# Tuning an antibody Fv against an XRE family regulator

The starting design was an antibody Fv directed at a DNA-binding XRE family transcriptional regulator from Actinomycetes. Every structure and outcome here was computed, and none rests on a binding measurement.

Target sequence: MTFGDRMREYRDHRGWSLGDLARATHYSRGHLSNVENGRKTPTEELVRACDRALRAKGELIGAFEARP

Starting design: VH: QVQLLESGGKLVKPGGSLRLSCAASGFTFNRDDQIWIRQAPGKGLEWISYIGSLDDIKIYADSLMGRFTISRDNAKNSLYLQMNSLRTEDTAVYYCARESVKRSSESGEPQFESHWGQGTLVTVSS VL: DIVMTQSPLSLPVTPGEPASISCRSSQSLSEGETFSAIEWYLQKPGQSPQLLIYLGWLRASGVPDRFSGSGSGTDFTLKISRVEAEDAGVYYCMQDYNSTHTFGGGTKVEIK

The prefixes H: and L: mark the binder's heavy and light chains, each numbered sequentially, while unprefixed residues belong to the target.

CDR-L1 lay along the target helix bearing E9, Y10 and H13. In a target loop, K57 formed salt bridges with H:E99, L:E39 and L:D96 and packed against H:F112, L:Y54 and L:L55. L:D96 also paired with R14 and R55. Further out, H:S53 hydrogen-bonded to R52 and H:R103 paired with E65. Each mutant was built on the current lead, initially this design, and compared with it.

## 1. L:S30→G

L:S30, in CDR-L1, only grazed H13. Glycine here was predicted to improve binding greatly, and the mutant became the current lead. Contact with H13 stayed marginal and does not explain the gain, though glycine may have allowed a more favorable loop shape.

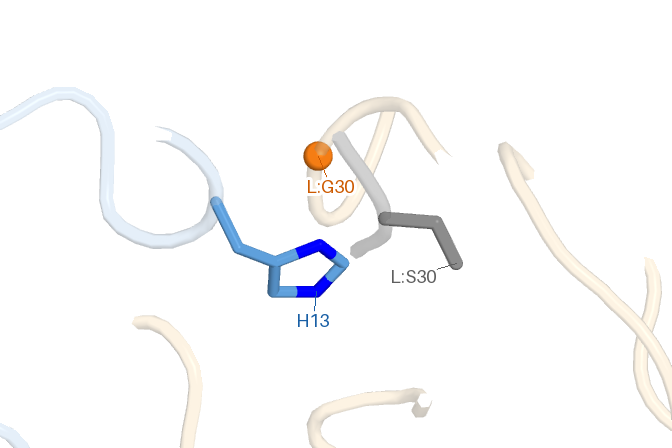
L:S30→G near H13, with the earlier binder overlaid on the new pose; close-ups show old side chains in gray, new ones in orange and target residues in blue. Throughout, dashed lines are the polar contacts of just the one model drawn; the text goes by what most predictions agree on, which may be fewer bonds.

## 2. L:A37→N + L:Y97→L

L:A37 of CDR-L1 brushed H13 and R14, while L:Y97 of CDR-L3 packed against R14 and made a backbone hydrogen bond to R55. The pair underperformed in silico and was dropped. The asparagine bonded to the H13 backbone and the leucine made a backbone bond to R14, but L:L29 lost its bond to H13. The new bonds apparently did not repay the disturbance.

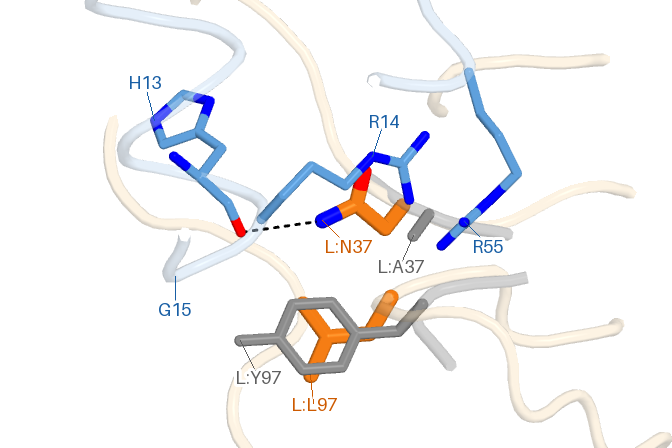
L:A37→N and L:Y97→L with H13, R14, G15 and R55.

## 3. H:D55→S + L:F35→P

H:D55, in CDR-H2, had no lasting contact, whereas L:F35, in CDR-L1, rested on Y10 and H13. This combination was expected to reduce affinity sharply and was discarded. No reliable pose emerged, so neither mutation could be singled out.

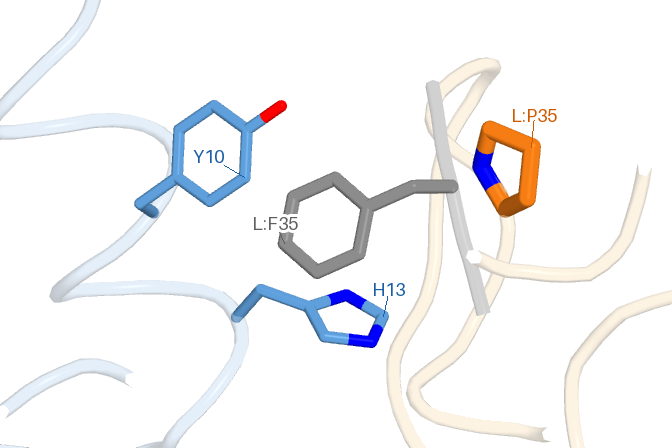
L:F35→P near Y10 and H13, with the mutant overlaid on the earlier pose.

## 4. H:R103→K + L:L29→Y + L:S99→D

H:R103 of CDR-H3 paired with E65 but sat near the like-charged R48. L:L29 made a backbone bond to H13, and L:S99 skimmed R55. The mutations were expected to hurt, so the current lead stayed.

The tyrosine packed on H13 and CDR-L1 gained contacts with R6 and E9, but the lysine and aspartate found no stable partner. Losing the E65 salt bridge and backbone bonds to H13 and R55 probably outweighed the gains.

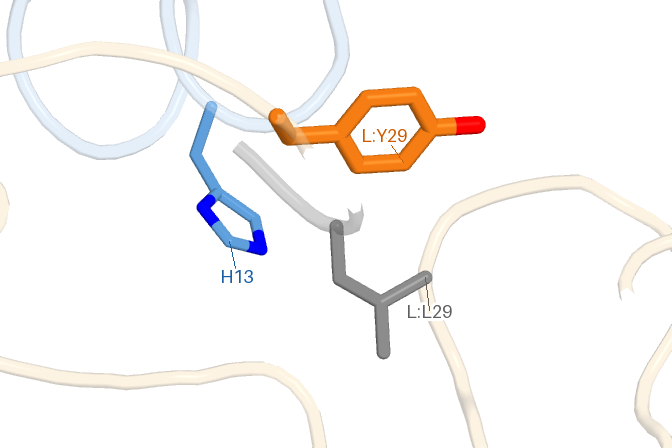
L:L29→Y beside H13, with the earlier binder overlaid on the new pose.

## 5. H:D55→N + L:E33→N

Neither H:D55 nor L:E33, in CDR-L1, touched the target consistently. The mutant outperformed the current lead in silico and replaced it. H:N55 now packed on H26, while L:N33 remained free and L:Y97 lost its packing on R14. A neutral amide may settle against H26 more easily than a carboxylate, though removing either charge could have mattered.

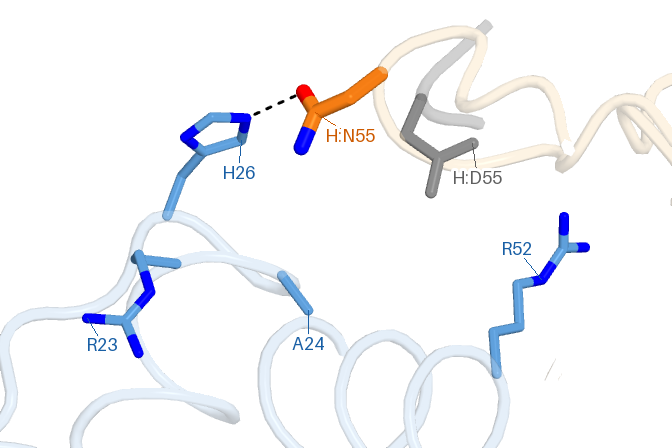
H:D55→N with R23, A24, H26 and R52.

## 6. H:S53→G + H:F112→L

H:S53 in CDR-H2 hydrogen-bonded to R52, and H:F112 in CDR-H3 lay against K57. Changing both was predicted to impair binding severely, and neither mutation was kept. The pose shifted, leaving the glycine barely reaching H13 and the leucine barely reaching R55, although H:E99 gained a salt bridge to R55. The hydroxyl, the aromatic ring or both probably helped hold the Fv in place.

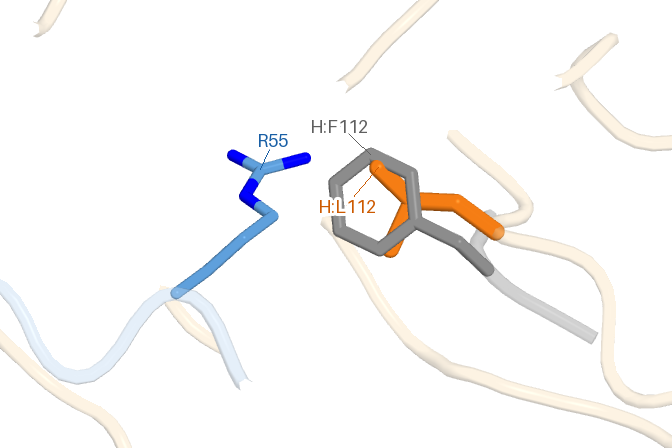
H:F112→L near R55, with the earlier binder overlaid on the new pose.

## 7. L:E31→S + L:L58→R

L:E31 made glancing contact with H13, and L:L58, in CDR-L2, packed on E59. Predicted binding was essentially unchanged, and the current lead stood. The serine still only grazed H13, while the arginine formed a salt bridge with E59. That pairing may have been worth little more than the packing it replaced, or the serine may have offset it.

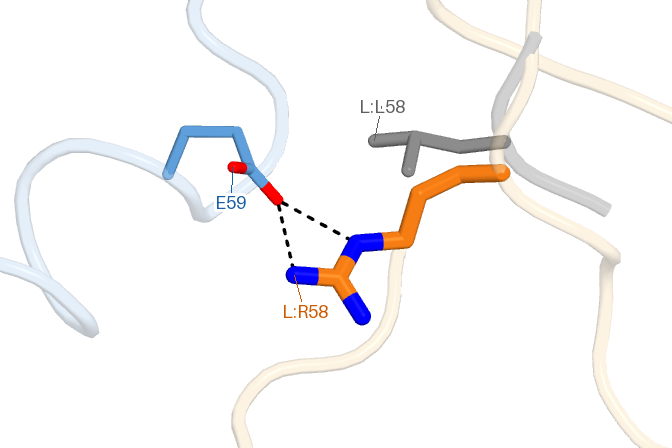
L:L58→R beside E59.

## 8. L:A37→N

In the current lead, L:A37 made only faint contact with R14. On its own, asparagine was expected to hurt badly, and alanine was retained. The amide hydrogen-bonded to H13 and R14, but across the interface H:L54 lost its packing on R52 and A53. A larger side chain here may have tilted the Fv, trading distant packing for local bonds.

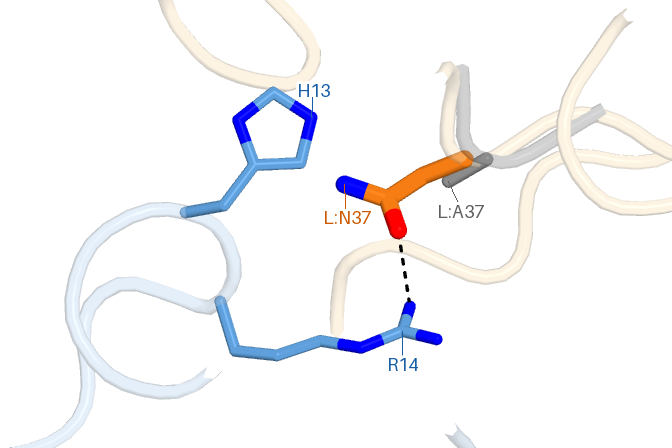
L:A37→N with H13 and R14.

## 9. L:T34→R + L:Y54→R + L:D96→T

L:T34 of CDR-L1 packed on E9 and Y10, and the framework residue L:Y54 on K57. L:D96 of CDR-L3 made salt bridges with R14 and K57 and backbone bonds to R14 and R55. This mutant underperformed by a wide margin in silico and was set aside.

The Fv docked differently, with L:R34 on H26, L:R54 against the like-charged R55 and L:T96 disengaged. Removing an acid and adding arginines probably clashed with this basic patch.

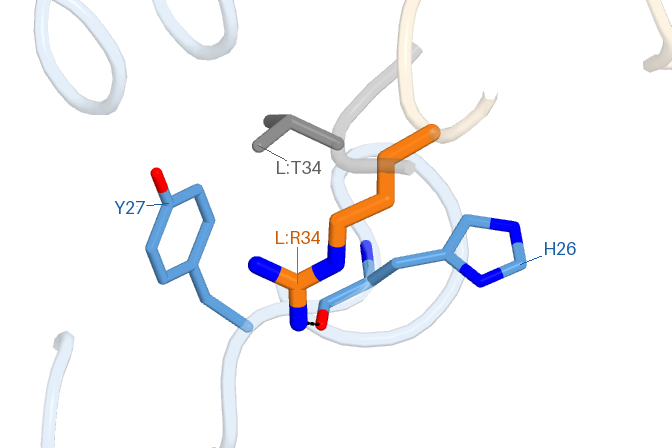
L:T34→R near H26 and Y27, with the earlier binder overlaid on the new pose.

## 10. H:R31→T + L:Y54→R + L:D96→Y

H:R31, in CDR-H1, made a backbone bond to R52. L:Y54 flanked K57, and L:D96 engaged R14, R55 and K57. A steep loss of affinity was predicted, and the current lead remained. The mutant had no dependable pose to inspect, but like mutant 9 it removed an acid and added a positive charge near K57, a plausible shared cause.

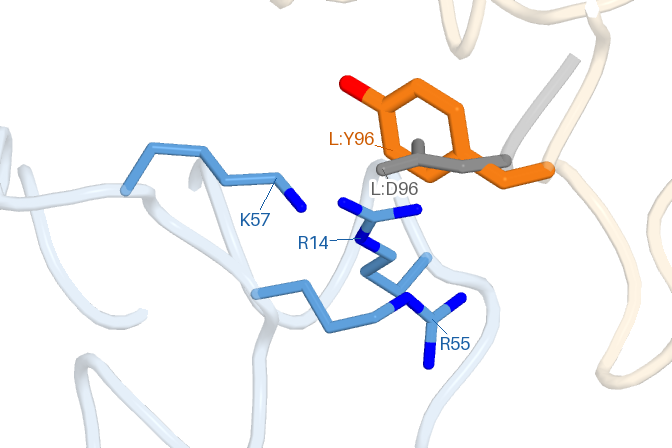
L:D96→Y with R14, R55 and K57, the mutant overlaid on the earlier pose.

## 11. L:T34→V + L:F35→P + L:Y97→L

L:T34 lay on E9 and Y10. L:F35 covered Y10, H13 and R14, with a backbone bond to H13, and L:Y97 made a backbone bond to R55. Together the mutations were expected to enhance affinity, and all were carried forward.

The valine spanned E9, Y10 and H13, the proline sat on Y10, and the leucine packed on H13 with a backbone bond to R14. L:N33 gained a backbone bond to R6, though some contacts with H13, A53 and E59 lapsed. Compact nonpolar side chains may have fitted this helix better as a set. The proline and leucine had each appeared in a weaker mutant, so their effects may depend on the accompanying changes.

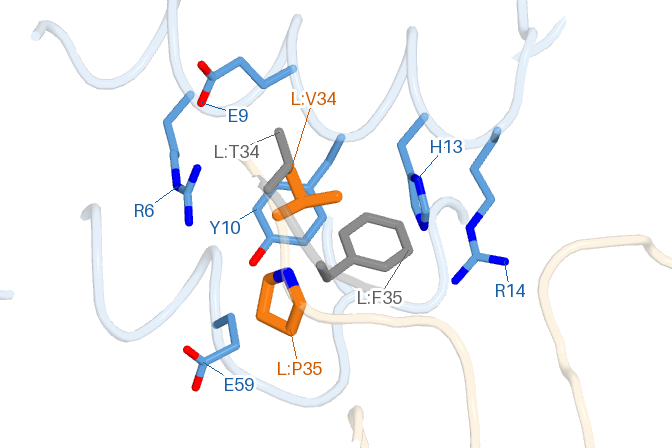
L:T34→V and L:F35→P with R6, E9, Y10, H13, R14 and E59.

## 12. L:V34→I + L:E39→Y + L:D96→Q

L:V34 packed on E9, Y10 and H13. L:E39 of CDR-L1 paired with K57, and L:D96 with R55 and K57. These mutations were predicted to impair binding heavily and were rejected.

In a different pose, the isoleucine landed on E45, R48, A49 and R52, the tyrosine brushed R55, and the glutamine hydrogen-bonded to K57. Losing the acids seemed a likelier cause than adding a methyl group at L:V34.

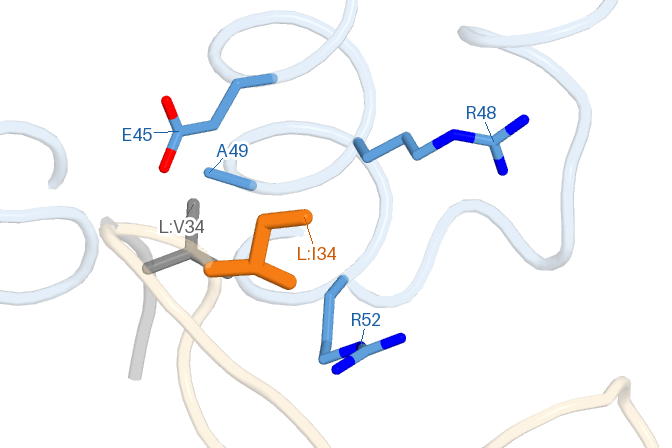
L:V34→I with E45, R48, A49 and R52, the earlier binder overlaid on the new pose.

## 13. H:I57→Q + L:G30→S + L:L55→F

H:I57 in CDR-H2 grazed A24, L:G30 grazed H13, and L:L55 in CDR-L2 packed on K57 and E59. The mutant underperformed in silico, leaving the current lead in place. The phenylalanine additionally reached Y10 and A56, but the glutamine and serine made no persistent contact, and H:N55 lost a bond to the A24 backbone. Given mutant 1, restoring serine may well have contributed.

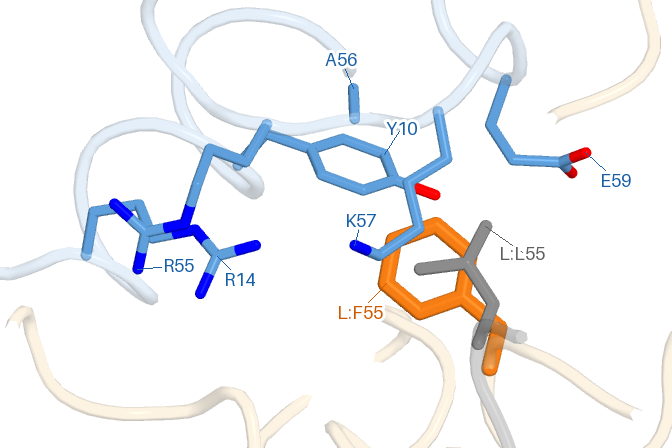
L:L55→F with Y10, R14, R55, A56, K57 and E59.

## 14. L:L58→R + L:N98→G

L:L58 now scarcely reached E59, and L:N98, in CDR-L3, had no regular partner. The pair was expected to help and became the current lead. The arginine again formed a salt bridge with E59, while the glycine made no stable contact. Unlike in mutant 7, there was little leucine packing to give up, which may explain the difference, though glycine could also have eased the loop.

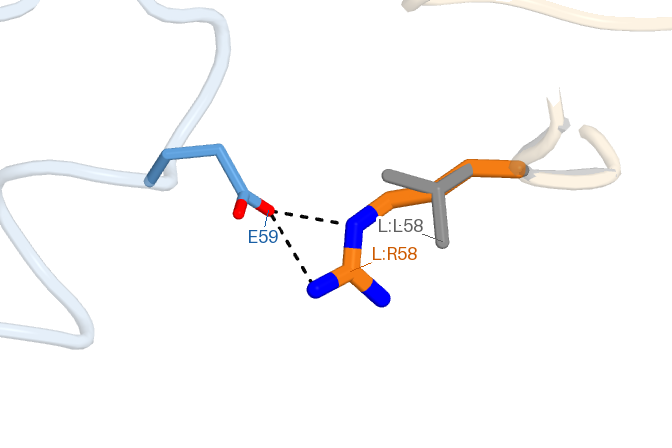
L:L58→R next to E59.

## 15. H:R31→N + H:L54→F

H:R31 made a backbone bond to R52. H:L54, in CDR-H2, made one to H26 and packed on A49 and R52. The mutant performed about equally in silico and was not adopted. Both new residues kept those contacts, and additions elsewhere at E9 and R55 brought no evident benefit. Backbone bonds often survive side-chain changes, and either hydrophobic residue seemed adequate against A49 and R52.

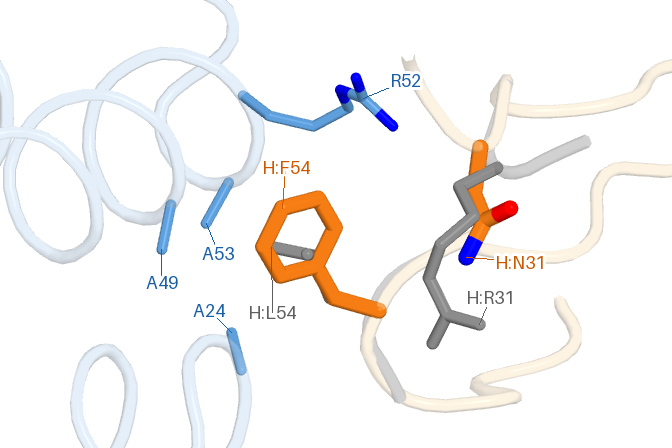
H:R31→N and H:L54→F with A24, A49, R52 and A53.

## The final design

Mutant 14 was the best overall, with a confidently modelled interface and predicted binding far better than at the start. It carried H:D55→N + L:S30→G + L:E33→N + L:T34→V + L:F35→P + L:L58→R + L:Y97→L + L:N98→G.

Final design: VH: QVQLLESGGKLVKPGGSLRLSCAASGFTFNRDDQIWIRQAPGKGLEWISYIGSLNDIKIYADSLMGRFTISRDNAKNSLYLQMNSLRTEDTAVYYCARESVKRSSESGEPQFESHWGQGTLVTVSS VL: DIVMTQSPLSLPVTPGEPASISCRSSQSLGEGNVPSAIEWYLQKPGQSPQLLIYLGWRRASGVPDRFSGSGSGTDFTLKISRVEAEDAGVYYCMQDLGSTHTFGGGTKVEIK

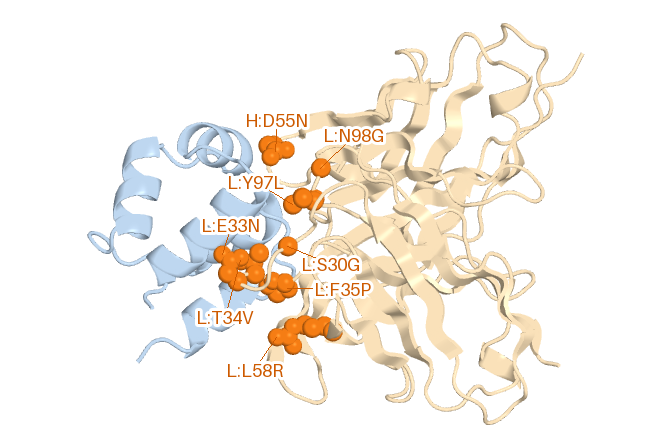
The final complex, with the target in pale blue, the binder in pale orange and side chains differing from the start as orange spheres.

## What this target wants from a binder

The predictions favored acids facing the basic R55 and K57, supplied by L:E39, L:D96 and H:E99, with H:V101, H:F112, L:Y54 and L:L55 packed around K57. At the edges, they favored arginines at H:R103 and L:R58 opposite E65 and E59, although the latter was part of a gain in only one setting.

Along the helix from E9 to R14, the preferred set was compact and nonpolar: L:V34, L:P35 and L:L97, with little bulk at L:G30 and L:A37. Toward H26 and R52, it was a hydroxyl at H:S53, a hydrophobic residue at H:L54 and a neutral amide at H:N55.

The predictions argued against removing the central acids, adding positive charge beside K57, replacing H:S53 and H:F112 together, or putting asparagine at L:A37. Only the L:S30 and L:A37 mutations were tested alone, so the other preferences were inferred from combinations. New contacts were a poor guide by themselves, and the predicted gains came when the existing pose was preserved.